# Reading a Tryptophan in an Acidic Field: A Nanobody Matured Round by Round

The most distinctive feature of this binding site is a tryptophan, held out from a strand on the face of a PQQ-binding-like beta-propeller repeat protein from Thermococcus. Greasy side chains sit to one side of it and a crowd of glutamates to the other. The binder is a nanobody, which meets the site with its three CDR loops. Both the structures and the binding effects described here are model predictions, not measurements, and experiments might disagree.

Target: MVFDVVSTEKGILLAGERDGEFYVAKLGEKNEINWEKSFENGAAIVLEPVKRGILVGGELHGRAVLVKISKEGELLWKKELWENGWIQVVKQDGDRLFAAGVIESEGKGYMGIEFLKEGIL

Starting nanobody: QVQLVESGGGLVQAGGSLRLSCAASGRTFSIFAMGWFRQAPGKERESVAAIRRFGGSTHYADSVKGRFTISRDNSKNTVYLQMNSLKPEDTAVYYCAAVEGPSVLTLETADYWGQGTQVTVSS

Predicted starting complex, target first:
Amino acid sequence: MVFDVVSTEKGILLAGERDGEFYVAKLGEKNEINWEKSFENGAAIVLEPVKRGILVGGELHGRAVLVKISKEGELLWKKELWENGWIQVVKQDGDRLFAAGVIESEGKGYMGIEFLKEGIL
Amino acid sequence: QVQLVESGGGLVQAGGSLRLSCAASGRTFSIFAMGWFRQAPGKERESVAAIRRFGGSTHYADSVKGRFTISRDNSKNTVYLQMNSLKPEDTAVYYCAAVEGPSVLTLETADYWGQGTQVTVSS
Repeated sequence: MVFDVVSTEKGILLAGERDGEFYVAKLGEKNEINWEKSFENGAAIVLEPVKRGILVGGELHGRAVLVKISKEGELLWKKELWENGWIQVVKQDGDRLFAAGVIESEGKGYMGIEFLKEGIL
Repeated sequence: QVQLVESGGGLVQAGGSLRLSCAASGRTFSIFAMGWFRQAPGKERESVAAIRRFGGSTHYADSVKGRFTISRDNSKNTVYLQMNSLKPEDTAVYYCAAVEGPSVLTLETADYWGQGTQVTVSS
């Protein structure tokens, strides 16, 4: 399943879920797979390319997460933002960054927002 | 379009168990979550359990926690509700539901509904 597609200078990035796993891929200009990565149980929902890689918001094991990967698809770090839910918006405004999504509690969804430090970029 | 087909309802004695199944077919690639709702006579339809498509994340109504387990078969687009330690108060029509896109499955957000399967728990 694909949740986000982002154009890059030399192709496209995909975020999604594959076989229940957090999935990110890069396709080249002719739609050939340059790389693809699957992680733990979850979904990659949103992509935000940044200066030193790609921020990926989504869910791992039911937790709202932000993941940074290199432009070559290698995991750099991952960070849990809240216990139950997912990230579906990541926006960069200059050196500022926020992540937003859903906090799920007792079968209801609530908005979650996290303002992130510049060093995360 | 997505079609949801429930099965596994029936009559059972109090303390017994049932397993409900819901198979999704059609254009299922955008389904984010599936789950179960129930409606007892004279009551409003209520959430029972839900599971996100990619597993691991579940929700249960307080009245069924510890007795009911929702699970998903990734290869079949099917969710199950294992119902243990059934009580007469669990008697209801059980409905499968699904939501498209990143959303919490609720009565208000559900995009697809099954026809329902009756569960009757005798004392």

Residues are numbered sequentially along each chain, not by an antibody scheme. On the target, the tryptophan is Trp86. Phe3, Ile45 and Met1 form the greasy side, while Glu59, Glu104, Glu106 and Glu17 supply negative charge, with Lys108 and Arg63 as positive exceptions.

In the starting model, the binder's Phe32 (CDR1) lay against Phe3, Ile45 and Trp86. In CDR2, Arg52 formed salt bridges with Glu59 and Glu104, Arg53 formed one with Glu17, Phe54 nestled among Phe3, Glu17 and Ala43, and His59 met Glu106 and Gly107. In CDR3, Pro102 and Val104 both touched Trp86. This design was the first parent; each round mutated the current parent, which was replaced only when a variant was predicted to be better.

## Round 1: S103P + V104T

Judged against the parent, the S103P + V104T variant's predicted hold on the target was far looser, so the parent stayed. Both residues are in CDR3. Ser103 had only grazed the target's Trp86, whereas Val104 rested on Trp86, Glu104 and Lys108. The model could not place the variant reliably, so no new contacts can be read. Threonine is close to valine in size but more polar, which may suit the tryptophan less well. The pair does not show which mutation did the harm.

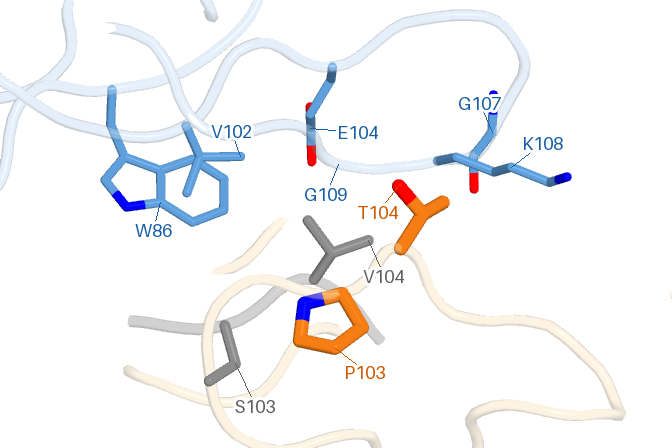
Close-up of V104T + S103P near target residues Trp86, Glu104 and Lys108, with the old side chains in gray, the new ones in orange and the target's residues in blue. These views use one predicted model apiece and draw its polar contacts as dashes; only those that persist from model to model count as bonds in the text.

## Round 2: H59G + V104S

With H59G + V104S, the binder was predicted to hold the target much less firmly, and the parent was kept. His59, in CDR2, had lain against the target's Glu106 and Gly107 and hydrogen-bonded to the backbone of Gly107. Glycine has no side chain to do either. Serine at 104 is smaller and more polar than valine, so contact with Trp86 probably suffered too. The variant's pose was unreliable, and the two losses cannot be separated.

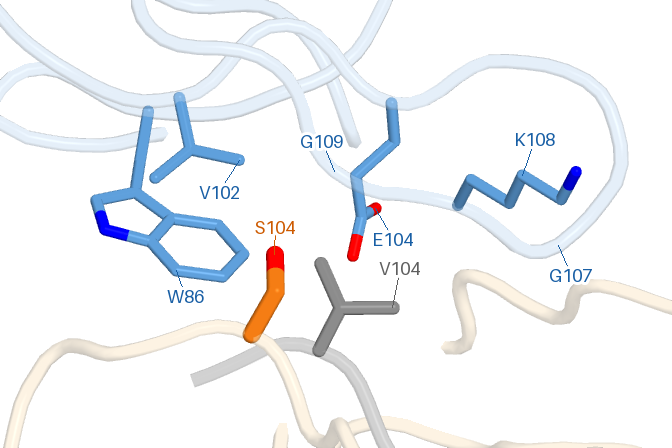
Close-up of V104S, with target residues Trp86, Glu104 and Lys108 among those drawn.

## Round 3: S103G

The S103G change was predicted to be neutral for binding, and the parent was not replaced. This mutation was made alone, so the result belongs to it. Serine and glycine both made only slight contact with the target's Trp86, which suggests that the serine side chain contributed little. Elsewhere in the model, Val104 lost its contact with Trp86, while Ser30 gained one with Met1, Arg52 gained one with Glu104, and the backbone of Gly55 hydrogen-bonded to Asn41.

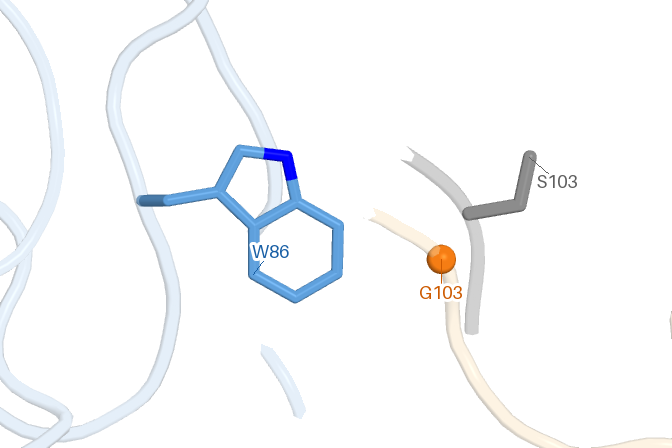
Close-up of S103G beside the target's Trp86.

## Round 4: T28L + S57D

After T28L + S57D, the binder was expected to show a large loss in affinity relative to the parent, which therefore remained. Thr28, in CDR1, had no steady contact with the target. Ser57, in CDR2, lay at the edge of Gly62, Asn84 and Glu104. Aspartate would bring negative charge towards a target surface already rich in glutamate, and repulsion is a plausible reason for the loss. With no dependable pose and two mutations at once, that remains an inference.

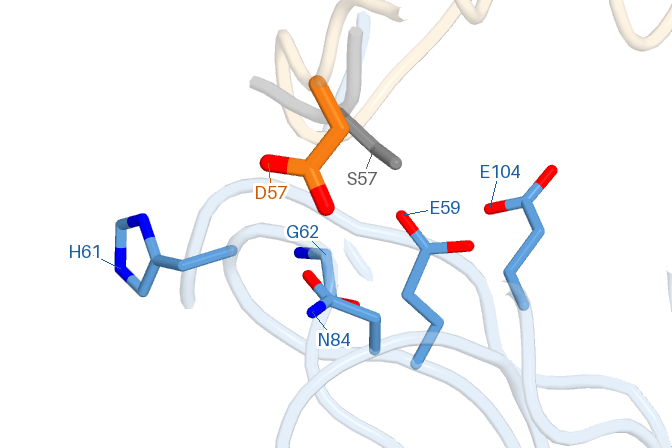
Close-up of S57D, with target residues Glu59, Gly62, Asn84 and Glu104 among those drawn.

## Round 5: R52L + V104T

What happened to predicted binding with R52L + V104T was that it went down sharply, leaving the parent in place. Arg52, in CDR2, was the busiest residue in the interface: it had salt bridges with the target's Glu59 and Glu104, hydrogen bonds to Asn84 and the backbone of Gly62, and contact with Trp86. Leucine carries no charge and cannot form those polar links, which probably mattered. V104T had also been part of the pair in round 1, so the blame may be shared.

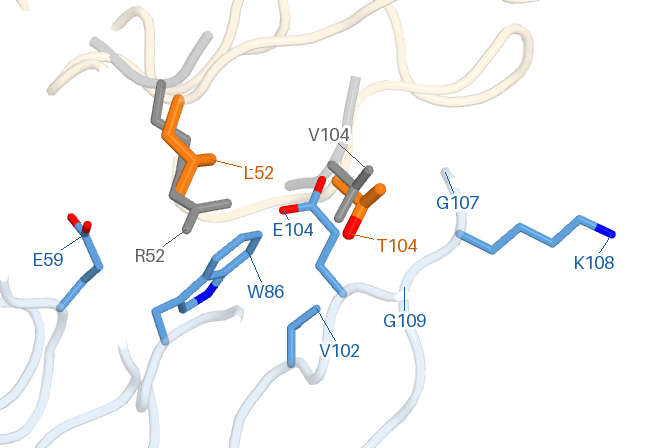
Close-up of R52L + V104T, with target residues Glu59, Trp86, Glu104 and Lys108 among those drawn.

## Round 6: H59N + P102I

Logged H59N + P102I. Predicted affinity for the target: maintained, with no change of parent. Asn59 gave up histidine's contacts with the target's Glu106 and Gly107 but took up a new position against Glu104, with a hydrogen bond to it. In CDR3, Ile102 touched Phe3 and Trp86 just as Pro102 had. One set of contacts seems to have stood in for the other, although opposite effects from the two mutations could also have cancelled.

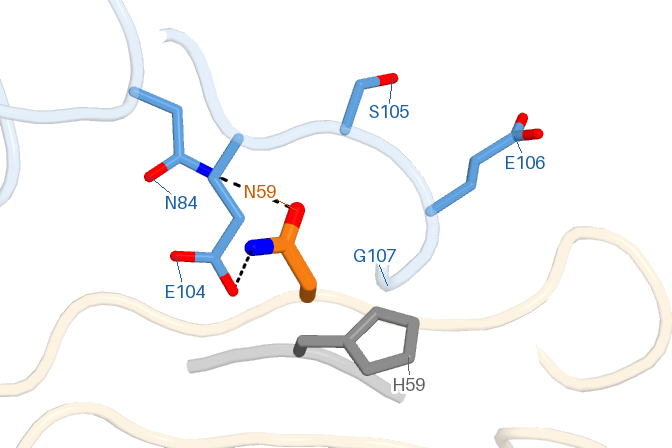
Close-up of H59N, with target residues Glu104, Glu106 and Gly107 among those drawn.

## Round 7: L105I

Judged against the parent, the L105I variant's predicted hold on the target was far looser, and the parent carried on. As a single mutation, it takes the whole result. Yet Leu105, in CDR3, had only brushed the target's Gly107, and isoleucine is just as greasy and the same size. The contacts do not explain so large a drop, and the variant's own pose was too uncertain to help.

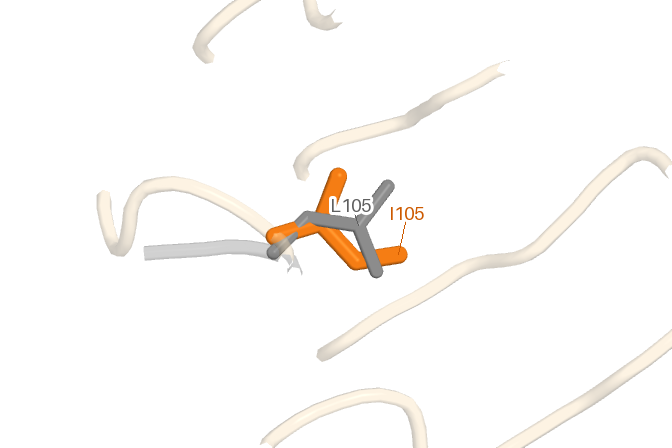
Close-up of L105I, with the variant laid onto the parent's pose and no target residue close enough to be drawn.

## Round 8: F32L + R53Y

With F32L + R53Y, the binder was predicted to hold the target much less firmly, so neither mutation was carried forward. Phe32 had covered the target's Phe3, Ile45 and Trp86, while Arg53 touched Met1 and formed a salt bridge with Glu17. Leucine stays greasy but lacks the aromatic ring, and tyrosine lacks arginine's positive charge. Either loss could have contributed; the model gave no trustworthy new pose to decide between them.

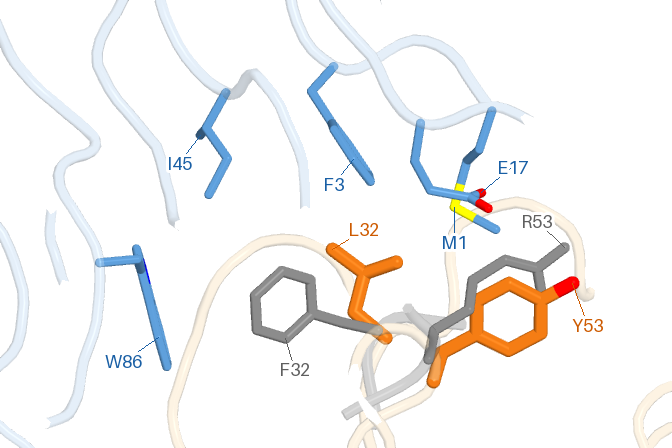
Close-up of F32L + R53Y, with target residues Met1, Phe3, Glu17, Ile45 and Trp86.

## Round 9: S30A + V104F

The S30A + V104F change was predicted to hurt binding badly, and the parent survived again. Ser30, in CDR1, had made only marginal contact with the target's Met1. Val104 was more involved, resting on Trp86, Glu104 and Lys108. Phenylalanine keeps valine's greasy character but is much larger, so it may not have fitted the space. No reliable pose was available to test that idea.

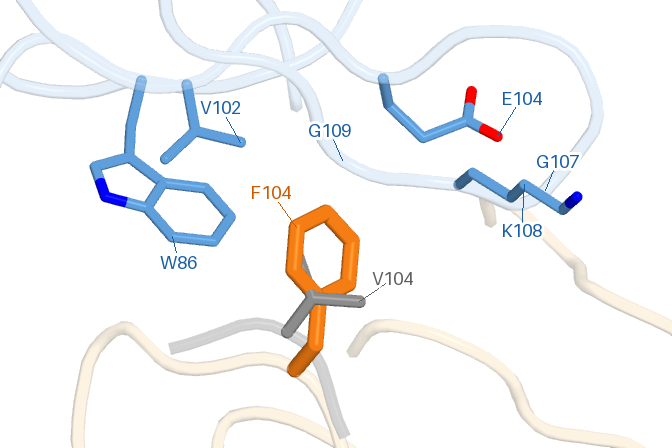
Close-up of V104F, with target residues Trp86, Glu104 and Lys108 among those drawn.

## Round 10: R53W + S57R

After R53W + S57R, the binder was expected to show a gain in affinity over the parent, and the pair became part of the new parent. Trp53 made no steady contact with the target, so arginine's salt bridge with Glu17 and its contact with Met1 were gone. Arg57, by contrast, lay against Gly62 and Asn84 and hydrogen-bonded to the backbone of Glu83, despite sitting near the like-charged Arg63. The new contacts point to Arg57 as the likelier source of the gain, but the mutations were not tested apart.

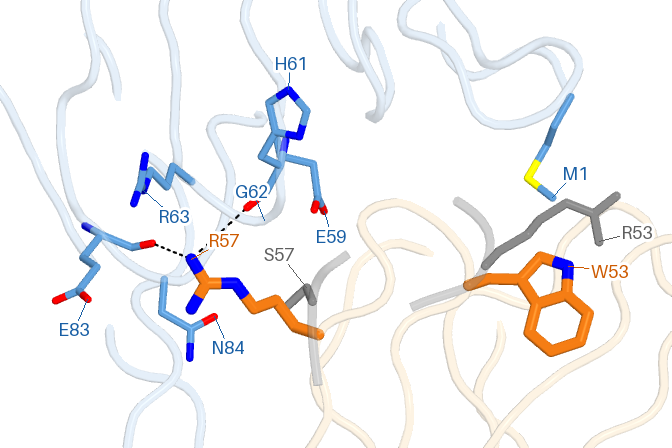
Close-up of S57R + R53W, with target residues Met1, Gly62, Arg63, Glu83 and Asn84 among those drawn.

## Round 11: S103V + L105F

What happened to predicted binding with S103V + L105F was that it went down sharply, and the parent from round 10 stood. Both CDR3 residues had only slight contact with the target, Ser103 at Trp86 and Leu105 at Gly107. Both replacements are bulkier, and crowding in the loop is possible, but the old contacts do not account for the size of the fall.

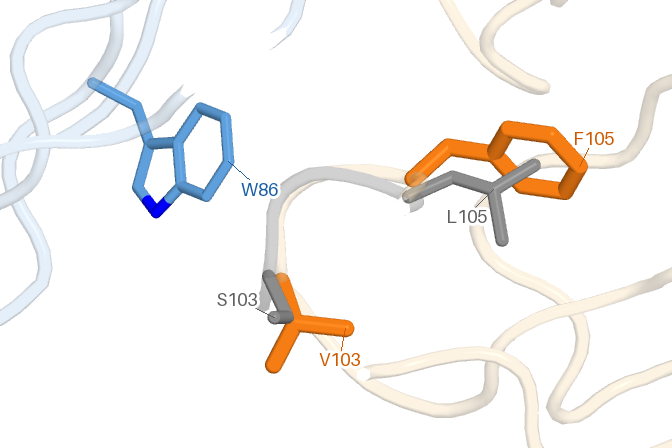
Close-up of S103V + L105F near the target's Trp86.

## Round 12: F32D + S103N

Logged F32D + S103N. Predicted affinity for the target: much worsened, with the parent unchanged. Phe32 had been lying against the target's Phe3, Ile45 and Trp86. Aspartate is small and negatively charged, a poor match for those greasy partners, and this is the likeliest reason for the loss. Ser103 had little contact to lose, though its mutation to asparagine was not tested alone.

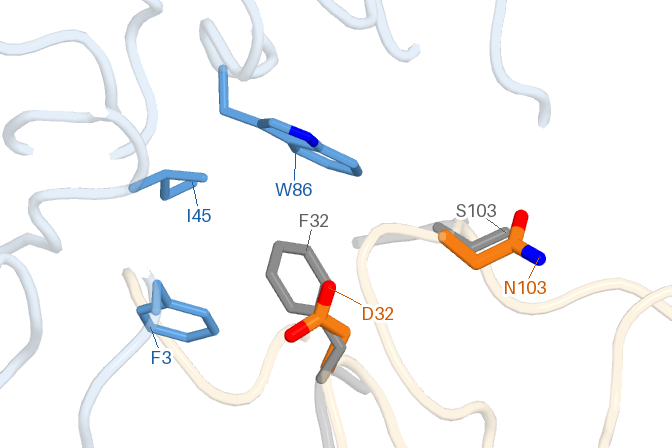
Close-up of F32D + S103N, with the variant laid onto the parent's pose and target residues Phe3, Ile45 and Trp86 drawn.

## Round 13: G55S + G101V

Judged against the parent, the G55S + G101V variant's predicted hold on the target was firmer, and both mutations were carried forward. Gly55, in CDR2, had sat loosely beside the target's Asn41, Glu59, His61 and Gly62. Ser55 added a hydrogen bond to Glu59, a polar match that may have helped. In CDR3, neither Gly101 nor Val101 made steady contact with the target, so the model shows no direct role for the valine, though it cannot be ruled out.

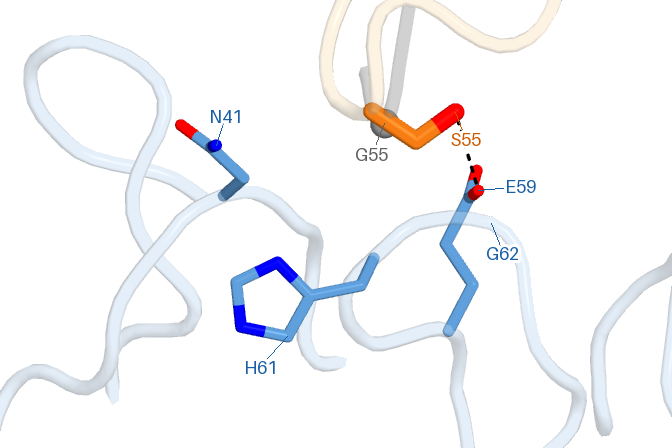
Close-up of G55S, with target residues Asn41, Glu59, His61 and Gly62.

## Round 14: P102F

With P102F, the binder was predicted to hold the target more firmly, and this single mutation joined the parent. Pro102 had touched the target's Phe3 and Trp86; Phe102 kept both and added Ile45. A larger aromatic side chain probably covers more of this greasy patch. The variant did lose a contact between Phe54 and Met1, but the balance was still favorable.

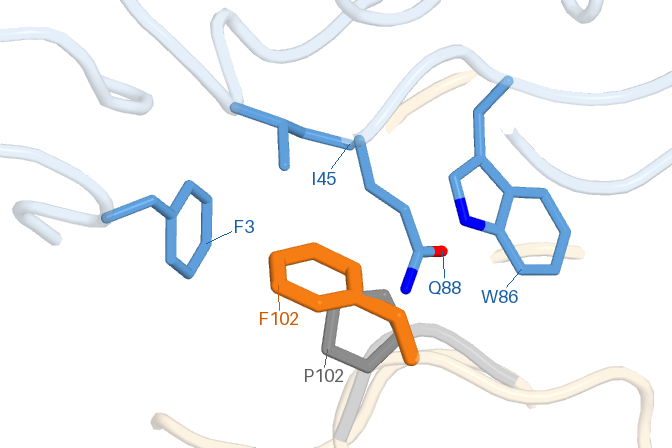
Close-up of P102F, with target residues Phe3, Ile45, Trp86 and Gln88.

## Round 15: F29I + R52P

The F29I + R52P change was predicted to hurt binding badly, so the parent from round 14 was retained. Phe29, in CDR1, had rested on the target's Met1. Arg52 still held its salt bridges with Glu59 and Glu104, along with its hydrogen bonds. Proline has no charge and cannot replace them, which may explain much of the loss, as with leucine in round 5. In neither round was the Arg52 mutation made alone.

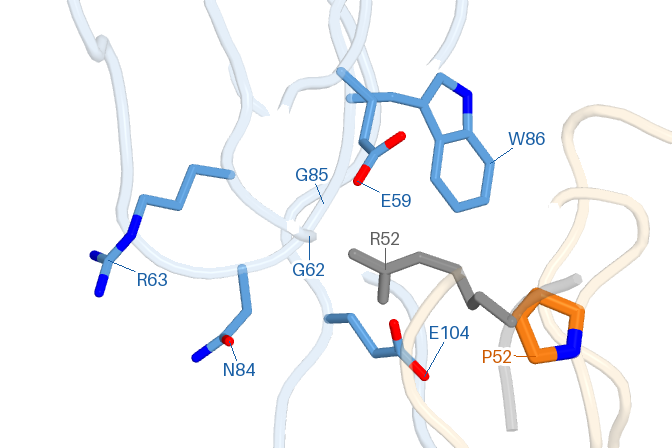
Close-up of R52P, with target residues Glu59, Gly62, Asn84, Trp86 and Glu104 among those drawn.

## Round 16: F32W + H59Y

After F32W + H59Y, the binder was expected to show a gain in affinity over the parent, and both mutations were kept. In the parent, Phe32 had been touching only the target's Trp86. The larger Trp32 reached Ala43, Ile45 and Glu59 as well. Tyr59 kept histidine's contacts with Glu106 and Gly107 but lost the hydrogen bond to the backbone of Gly107, and Phe54 moved off Phe3 and Ala43. Trp32's wider aromatic surface may have outweighed those losses, though the pair was not separated.

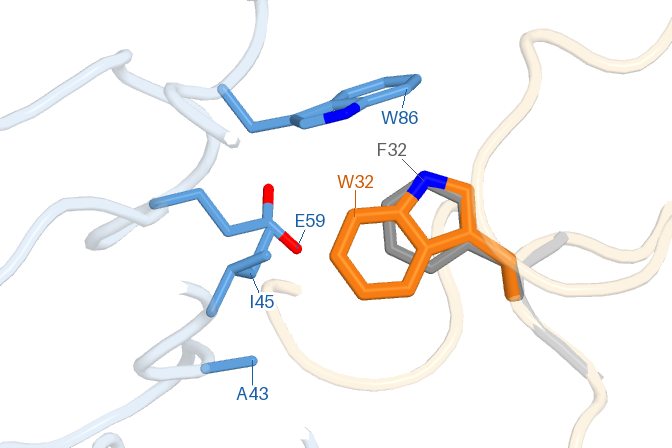
Close-up of F32W, with target residues Ala43, Ile45, Glu59 and Trp86.

## The design that came out on top

The last parent was the best design overall, predicted to bind far better than the starting nanobody. It carries F32W, R53W, G55S, S57R, H59Y, G101V and P102F.

Final nanobody: QVQLVESGGGLVQAGGSLRLSCAASGRTFSIWAMGWFRQAPGKERESVAAIRWFSGRTYYADSVKGRFTISRDNSKNTVYLQMNSLKPEDTAVYYCAAVEVFSVLTLETADYWGQGTQVTVSS

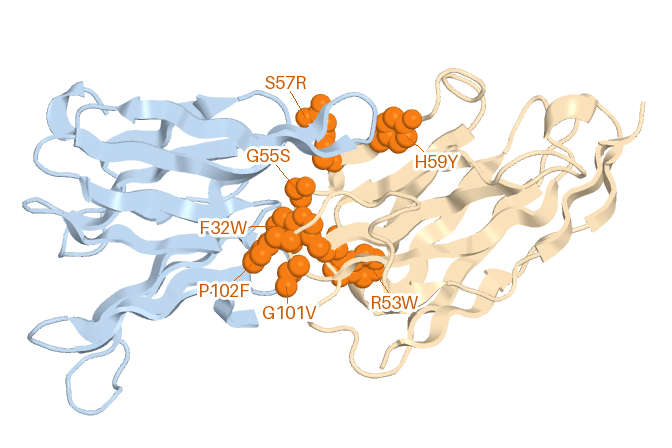
The whole final complex, with the target in pale blue, the binder in pale orange and the side chains that differ from the start shown as orange spheres.

## What this target wants from a binder

The predictions favor broad aromatic side chains over the greasy patch around the target's Trp86. Position 102 gives the clearest evidence, because P102F improved the design alone. At position 32, tryptophan arrived in a winning pair, while leucine and aspartate fell in losing ones.

Around the glutamates, the predictions favor positive or hydrogen-bonding side chains. Arg52 bridges Glu59 and Glu104, and both pairs that removed it did badly. In the final model, Arg57 forms a salt bridge with Glu83 and Ser55 hydrogen-bonds to Glu59. Aspartate at 57 was part of a steep loss, so added negative charge looks unwise here.

Position 104 seems to want a compact, greasy side chain: valine stayed, while threonine, serine and phenylalanine all appeared in failing pairs. Position 59 looks more flexible, since asparagine was in a neutral pair and tyrosine in a better one, but glycine was in a poor one.

Small contacts do not always mean freedom to mutate. Ser103 tolerated glycine, yet L105I alone was costly for reasons the interface does not reveal. The predictions favor leaving Leu105 as it is.